The binder covers a patch of a type 11 methyltransferase from a Micrarchaeota archaeon: an exposed strand edge, with a helix on one side and a shallow, largely hydrophobic surface on the other. The binder, a 76-residue minibinder, lays a strand along that edge and its first helix across the hydrophobic surface.

Target sequence: MGGWDTFWTDKKHGFVPRPYIKDLVPLFKKRGTKTILDLGCGAGRHLVYLAQQGFFVVGQDISQAGLKMAQQHLKSEHLYNCILVHHDVTKLPFPDGSFNAVISTNALHHNRLKDINRAIGEIYRVLARNGILFVNLTADEEHTKGRMIEKGSYVTTKGIEKGIIHHLFTEKEIEKSFSKFKVIRLTPPTEQEKHWLLLAEKI

Starting binder: NEDKRFALKILKGILKDIEEAMEDGDEDAEYDVYVPLPIKDEDGEDLKGRHIDPAPLSEERIKELKKIIAQIEKQV

The predicted pose of the binder on its target:
Amino acid sequence: MGGWDTFWTDKKHGFVPRPYIKDLVPLFKKRGTKTILDLGCGAGRHLVYLAQQGFFVVGQDISQAGLKMAQQHLKSEHLYNCILVHHDVTKLPFPDGSFNAVISTNALHHNRLKDINRAIGEIYRVLARNGILFVNLTADEEHTKGRMIEKGSYVTTKGIEKGIIHHLFTEKEIEKSFSKFKVIRLTPPTEQEKHWLLLAEKI
Amino acid sequence: NEDKRFALKILKGILKDIEEAMEDGDEDAEYDVYVPLPIKDEDGEDLKGRHIDPAPLSEERIKELKKIIAQIEKQV
């Protein structure tokens, strides 16, 4: 409940887009992408960047504190090709096939597996045919493990994410949970990047 | 006008969702939007309900969203 609002009130959170999001822009342009959902957008670092690149970006998050920060950045940059939405990820208030692409970073794995799978079903629904999905999924056991609440899911007991749920995906679980998508690339975690990076397509 | 047409599609979807939540009696439902498109009412004033301002779902919030949608429709 209050964990994400507390997290976003710490003003040290970065506003620099991740390289792997920047690297998606050429693919989006090649595919003629115009509309993007940033699912779990937080303070909007990716949403702001993508709006600056000319895409229409809808940002969804459950944290109003994060969305207020995203709003401030959009206002200061005079960006109008966007909408922010306070809403839950498990039932998205968007029509079928609304988006050419969906990105979700540092967001999906902060739920129990059943809610993650429900959110993946909604991602599939709102994504247009041939639309692109990008997600990262944590594999950082040492940062995220704490009190286990179900197989593979933990409430973190240390650091700035204390009290936040993490689900640690295995490769098999990714294949099962995202089985409706055609996988373009699944990049395994490394010491430098402790997330699975999934690039997929709705066919 | 392409951006405005897409914004309308999104906002109408949200409107449908929150109207259903009201019909279902979900008193805990929350919604909020930021709609940065430069829209004003007929008197040149800022429309209510298009900035993040936490409040429970209510008939007034639904009316605010309907006004936002109507003003964008005038521009497409």
């Amino acid at each position: 409940m209050g964990g994400w609002d507390t997290f976003w009130t710490d003003k040290k959170h970065g506003f620099v887009p991740r390289p792997y999001i920047k690297d998606l822009v050429p693919l989006f342009k090649k595919r003629g992408t115009k509309t993007i959902l940033d699912l779990g957008c937080g303070a909007g670092r990716h949403l702001v960047y993508l709006a600056q690149q000319g895409f229409f970006v809808v940002g969804q998050d459950i944290s109003q504190a994060g969305l207020k920060m995203a709003q401030q950045h959009l206002k200061s940059e005079h960006l109008y090709n966007c909408i922010l939405v306070h809403h839950d990820v498990t039932k998205l208030p968007f029509p079928d096939g609304s988006f050419n692409a969906v990105i979700s970073t540092n967001a999906l794995h902060h739920n129990r597996l059943k809610d993650i799978n429900r959110a993946i079903g909604e991602i599939y629904r709102v994504l247009a045919r041939n639309g692109i999905l990008f997600v990262n999924l944590t594999a950082d056991e040492e940062h995220t493990k704490g009190r286990m609440i179900e197989k593979g899911s933990y409430v973190t007991t240390k650091g700035i994410e204390k009290g936040i749920i993490h689900h640690l995906f295995t490769e098999k679980e990714i294949e099962k949970s995202f089985s409706k998508f055609k996988v373009i690339r699944l990049t395994p975690p490394t010491e430098q990047e402790k997330h699975w990076l999934l690039l997929a397509e709705k066919i | 006008n392409e951006d405005k047409r897409f914004a309308l599609k999104i906002l109408k979807g949200i409107l449908k969702d929150i109207e259903e939540a009201m019909e279902d009696g979900d008193e805990d439902a929350e919604y909020d939007v930021y709609v940065p498109l430069p829209i004003k009412d007929e008197d040149g004033e800022d429309l209510k309900g298009r900035h993040i301002d936490p409040a429970p779902l209510s008939e007034e919030r639904i009316k605010e969203l309907k006004k936002i949608i109507a003003q964008i429709e005038k521009q497409v």

Every structure and every effect on binding described here is computed, not measured. Each design is compared with the current lead, initially the starting binder, and its swaps carry forward only if it takes over.

Q: The binder's Ile10 rests on the target's Val58, Ile83, Phe94 and Phe99, and its Pro36 on Tyr80 and Cys82. True or false: I10T with P36G would cost predicted binding.

A: True, and the predicted loss is large. Thr10 keeps only Ile83 and Phe94, while Gly36 hardly reaches the target. A smaller, polar residue probably underfills the hydrophobic patch, and glycine may loosen the strand, but their effects cannot be separated.

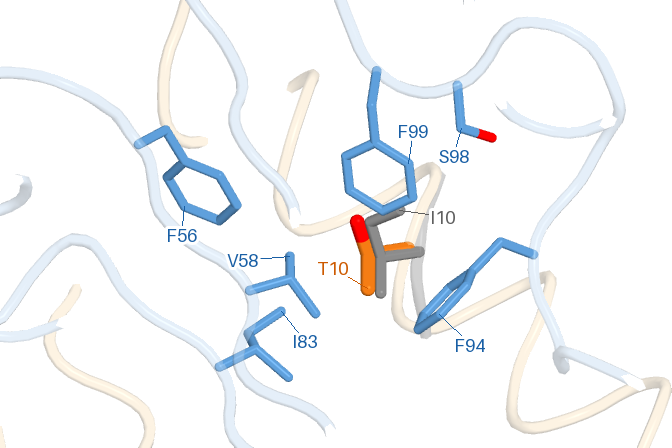
I10T beside the target's Val58, Ile83, Phe94 and Phe99, with the old side chain gray, the new one orange and target residues blue. These views use one predicted model apiece and draw its polar contacts as dashes; a bond that most other predictions lack is treated as absent in the text.

Q: The binder's Ala7 touches the target's Phe56, and its Pro36 touches Tyr80 and Cys82. Could you assess whether A7K with P36W makes a better or worse binder?

A: A far worse one, by prediction. Lys7 adds a hydrogen bond to Asn81. Trp36 packs against Lys75 and Tyr80 and forms backbone hydrogen bonds with Asn81 and Cys82. However, the binder's helix loses contacts with Phe56, Ser98 and Phe99, so the added bulk may unseat it.

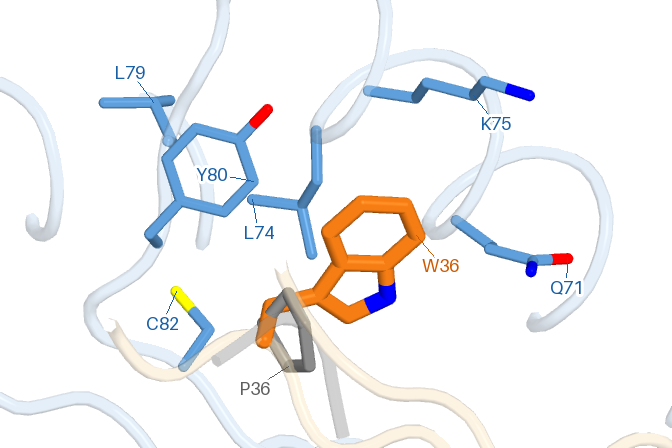
P36W near the target's Lys75, Tyr80 and Cys82.

Q: The binder's Asp17 hydrogen-bonds to the target's His87, forms a salt bridge with Lys91 and touches Pro93, while its Glu20 has no lasting contact. Say whether D17P with E20Y hurts or helps.

A: The pair is predicted to hurt. Pro17 keeps only Pro93, and Tyr20 finds no steady partner. Losing the polar links and putting proline in a helix are both plausible causes.

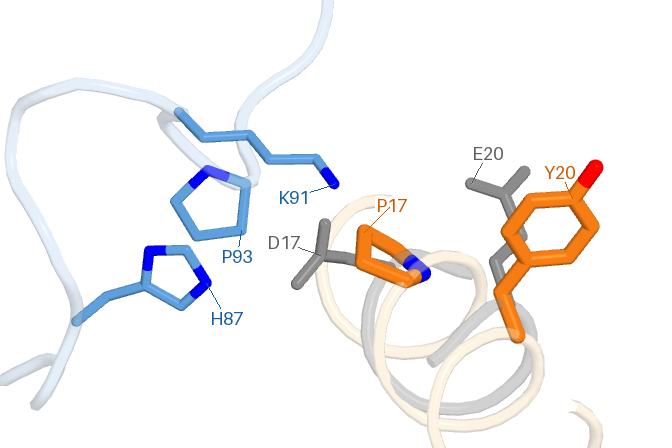
D17P and E20Y with the target's His87, Lys91 and Pro93.

Q: The binder's Ile14 packs against the target's Val85, Pro93 and Phe94, and its Asp17 meets His87, Lys91 and Pro93. If you tried I14D with D17G, what would you anticipate?

A: A decline in modelled binding. Asp14 hydrogen-bonds to His87 and keeps Pro93 but leaves Val85 and Phe94, and Gly17 holds nothing. A charge beside hydrophobic residues may be costly, as may a helix-weakening glycine.

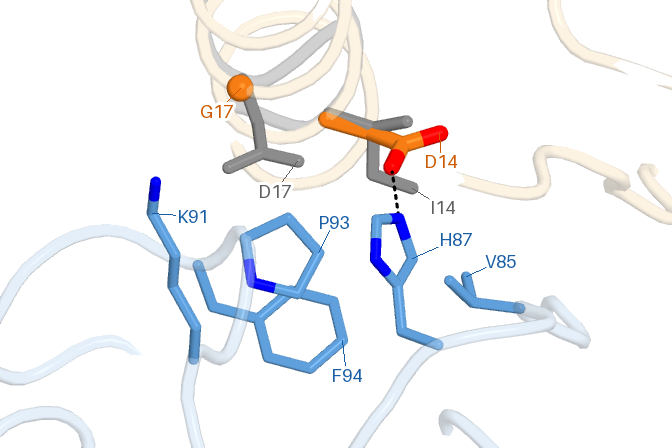
I14D and D17G with the target's Val85, His87, Lys91, Pro93 and Phe94.

Q: The binder's Leu37 and Pro38 only graze the target's Tyr80. True or false: L37W with P38R would weaken binding.

A: True, predicted binding falls. Trp37 reaches Phe56 and Arg38 lies against Tyr80, so both touch more of the target. These contacts do not explain the loss.

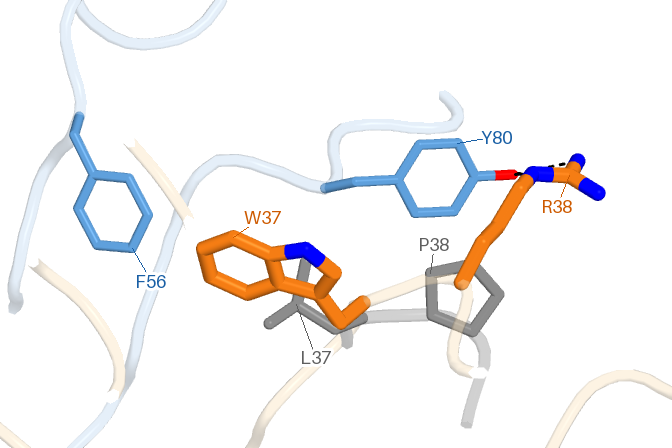
L37W and P38R with the target's Phe56 and Tyr80.

Q: The binder's Pro36 sits against the target's Tyr80 and Cys82. Does P36N alone make a better or worse binder?

A: A better one, as computed, and it becomes the current lead. Asn36 hydrogen-bonds to Gln71, and its backbone pairs with Asn81 and Cys82. Proline lacks a backbone NH, so replacing it probably extends the strand pairing. Trp36 made those backbone bonds too, in a design that fared badly, so a compact polar side chain may also matter.

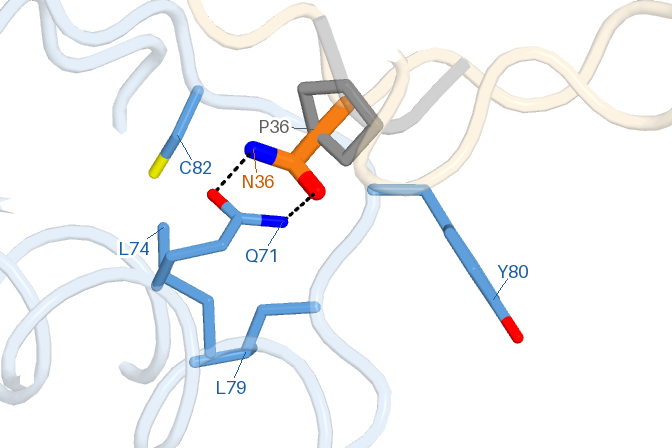
P36N near the target's Gln71, Tyr80 and Cys82.

Q: The binder's Gly13 skims the target's Pro93 and Pro95, and its Val33 skims Ile83 and Leu84. Do G13W and V33F together help or hurt?

A: They hurt predicted binding. Trp13 covers Pro93, Phe94 and Pro95 and hydrogen-bonds to Phe94's backbone, while Phe33 remains marginal. The binder's Ile14 loses its backbone bond to Pro93, and its Phe6 and Ile10 leave Val58, suggesting that the extra bulk displaces the helix.

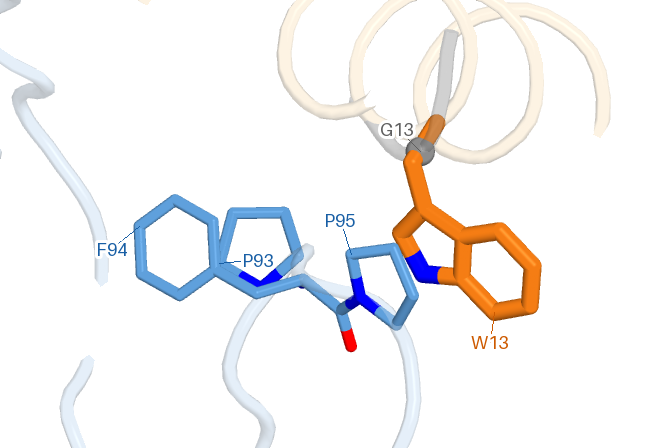
G13W with the target's Pro93, Phe94 and Pro95.

Q: The binder's Asp32 hydrogen-bonds to the target's Gln64 and pairs with His86's backbone, and its Asn36 bonds to Gln71, Asn81 and Cys82. What would you expect from D32L with N36Y?

A: A drop in computed binding. Leu32 trades the Gln64 bond for packing on Gln64 and Leu67. Tyr36 keeps its predecessor's hydrogen bonds and adds contact with Leu74 and Lys75. A large ring may suit position 36 poorly, though either swap could be responsible.

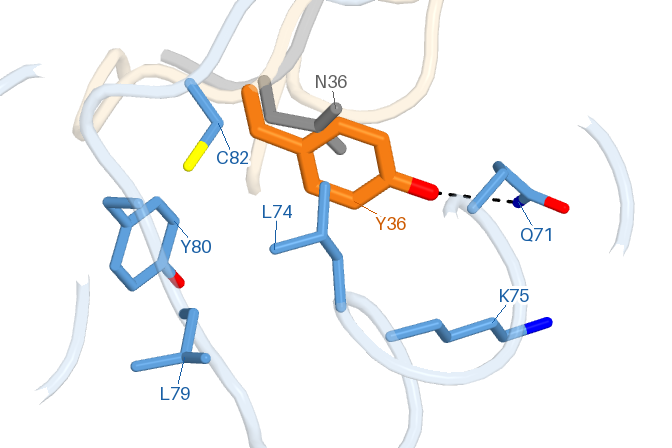
N36Y near the target's Gln71, Leu74, Lys75 and Cys82.

Q: The binder's Tyr34 lies against the target's Gln71 and Leu84 and pairs with Leu84's backbone. True or false: Y34M would give up some binding.

A: True, the prediction is weaker. Met34 retains those contacts and adds Leu67 and Lys68. The binder's Glu30 loses a hydrogen bond to His87, but the contacts offer no clear explanation.

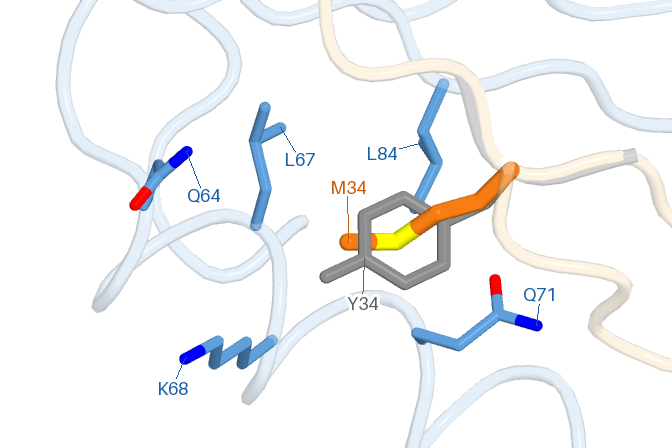
Y34M with the target's Leu67, Lys68, Gln71 and Leu84.

Q: The binder's Leu11 touches the target's Ile83. Would you judge L11F a better or worse binder?

A: Neither; predicted binding stays comparable, and Leu11 remains. Phe11 also rests on Ile83, suggesting that either hydrophobic side chain serves.

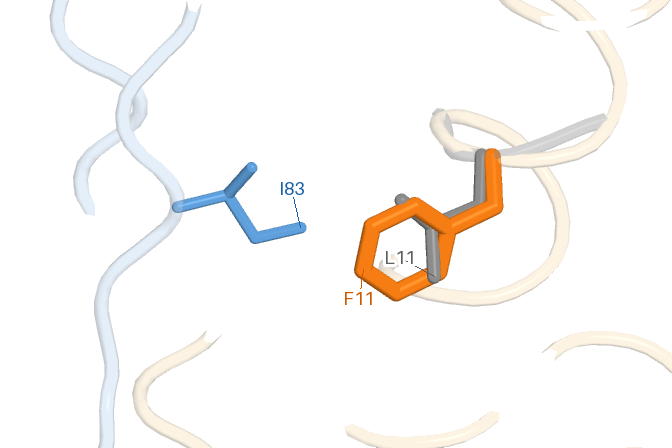
L11F beside the target's Ile83.

Q: The binder's Tyr34 contacts the target's Gln71 and Leu84, and its Val35 brushes Cys82. Say whether Y34L with V35I helps or hurts.

A: It hurts in the prediction. Leu34 keeps the same partners, and Ile35 stays peripheral. Nearby, the binder's Glu30 and Asp32 lose hydrogen bonds to His87 and Gln64, which might contribute.

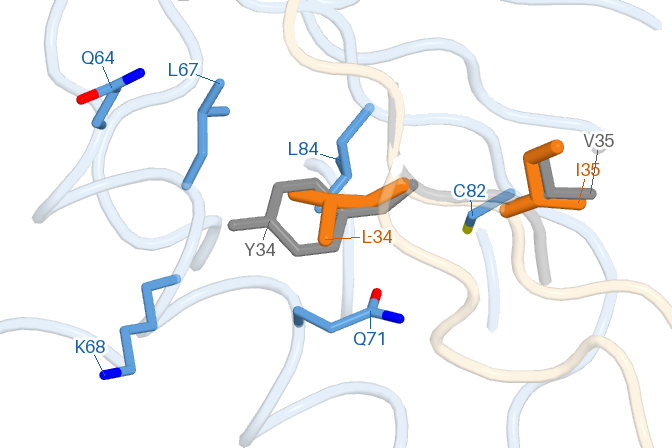
Y34L and V35I with the target's Gln71, Cys82 and Leu84.

Q: The binder's Asp32 bonds to the target's Gln64 and His86. If you tried D32Y, what would happen?

A: Essentially no predicted change, so Asp32 stays. Tyr32 keeps the His86 backbone bond, packs on Leu67 and hydrogen-bonds to Gln71, while the binder's Asn36 loses its own Gln71 bond. Gains and losses may cancel.

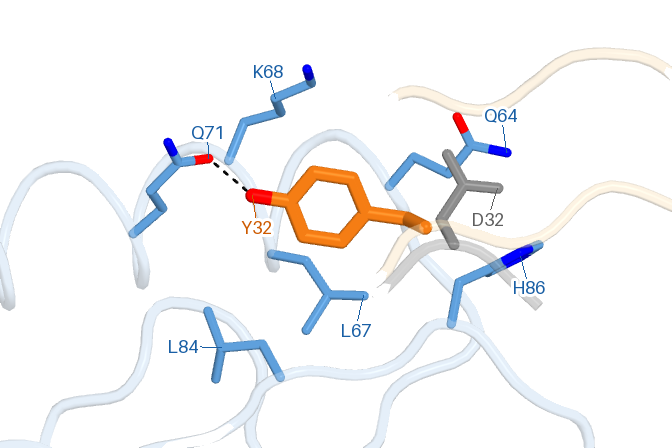
D32Y near the target's Gln64, Leu67, Gln71 and His86.

Q: The binder's Lys9 lies along the target's Pro95 and Ser98. True or false: K9R would cost binding.

A: False; modelled binding is retained, and the lead stands. Arg9 keeps Pro95 and hydrogen-bonds to Ser98 and Asp96's backbone. Such bonds may gain little where water competes for them.

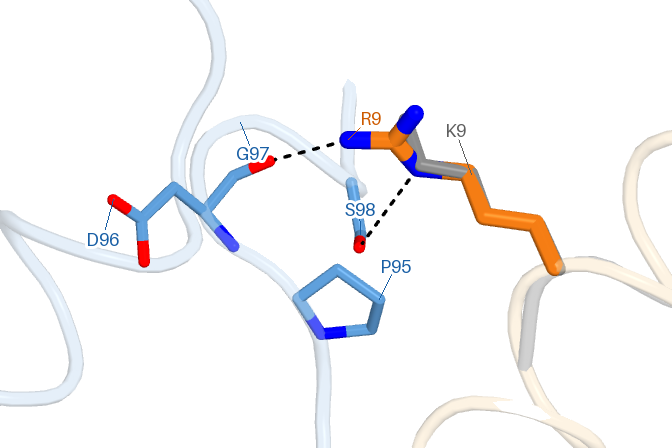
K9R with the target's Pro95, Asp96 and Ser98.

Q: The binder's Tyr34 packs on the target's Gln71 and Leu84. Is Y34D a better or worse binder?

A: Neither, by prediction, and Tyr34 stays. Asp34 preserves both contacts and the Leu84 backbone bond. The ring thus appears dispensable, though why aspartate is tolerated and methionine is not remains unexplained.

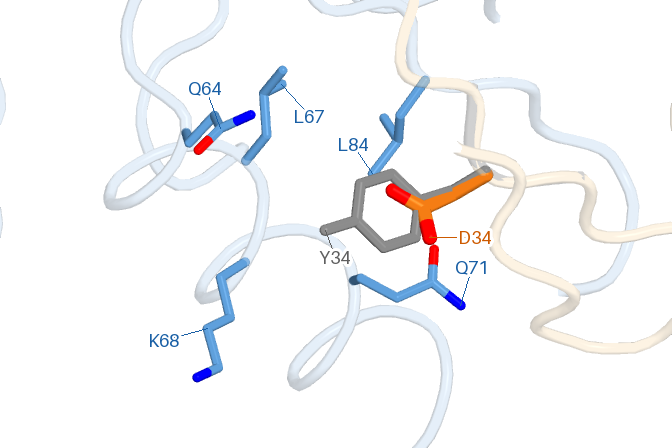
Y34D with the target's Gln71 and Leu84.

Q: The binder's Ile14 touches the target's Val85, Pro93 and Phe94. Does I14V hurt or help?

A: Neither; computed binding is similar, and the lead is unchanged. Val14 loses Val85 and Phe94 but keeps its packing and backbone bond with Pro93. Asp14 lost the same contacts, so that design's decline more likely reflects its charge or the accompanying D17G.

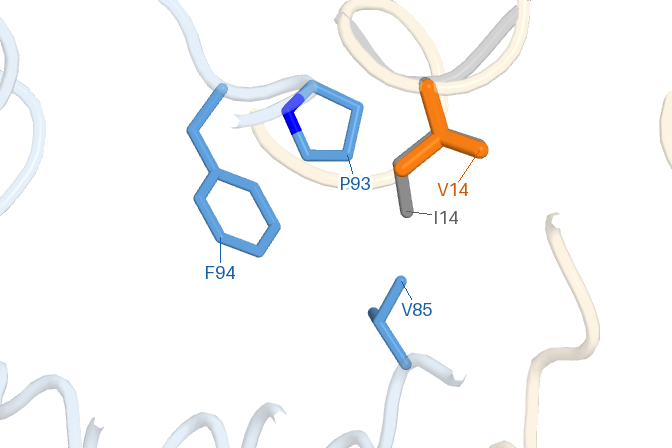
I14V with the target's Val85, Pro93 and Phe94.

Q: The binder's Asp3 touches the target's Phe56, and its Tyr31 touches His87 and Pro93. What would you anticipate from D3N with Y31R?

A: An improvement in predicted binding, making this the current lead. Asn3 keeps Phe56 and adds Asn81, while Arg31 hydrogen-bonds to His87. The binder's Asp17 regains a His87 bond lost with P36N, though it gives up its Lys91 salt bridge. A better polar fit around His87 may help, but neither swap is tested alone.

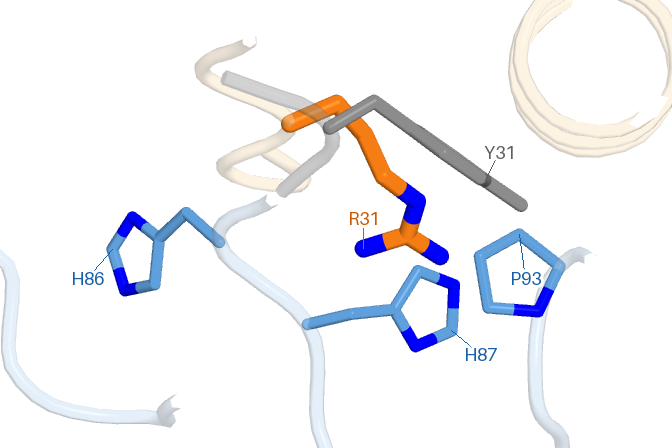
Y31R with the target's His86, His87 and Pro93.

The best design overall carries D3N, Y31R and P36N: NENKRFALKILKGILKDIEEAMEDGDEDAERDVYVNLPIKDEDGEDLKGRHIDPAPLSEERIKELKKIIAQIEKQV

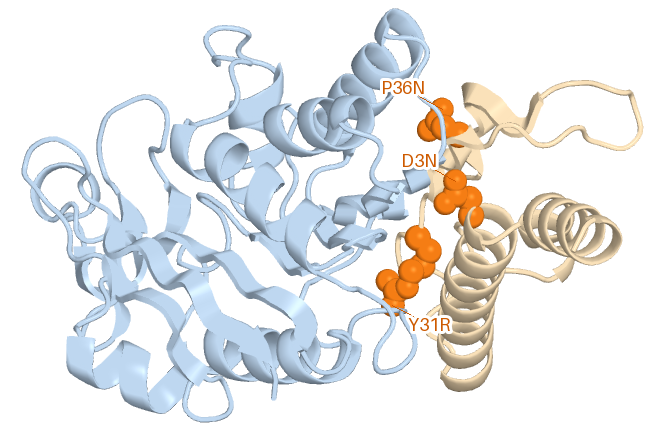
The final complex, with the target pale blue, the binder pale orange and side chains that differ from the start as orange spheres.

Against this target, the predictions favor a hydrophobic helix face beside a well-paired strand. The binder's Phe6 and Ile10 cover the patch around the target's Val58 and Phe99. Binder position 11 accepts leucine or phenylalanine against Ile83, and position 14 accepts isoleucine or valine against Pro93.

Binder positions 32, 34 and 36 pair through their backbones with the target's His86, Leu84, Cys82 and Asn81. Asparagine at 36 is the only gain traced to a single swap, while 32 and 34 each tolerate aspartate or tyrosine. At the polar rim, the favored design sets Asp17 and Arg31 against the target's His87, and Glu20 against Lys91.

The predictions disfavor methionine at binder position 34. With less certainty, because the swaps came in pairs, they also disfavor polar residues at 10 or 14, proline or glycine at 17, and bulky side chains at 7, 13 or 36 to 38. Touching more of this target often brings no predicted gain.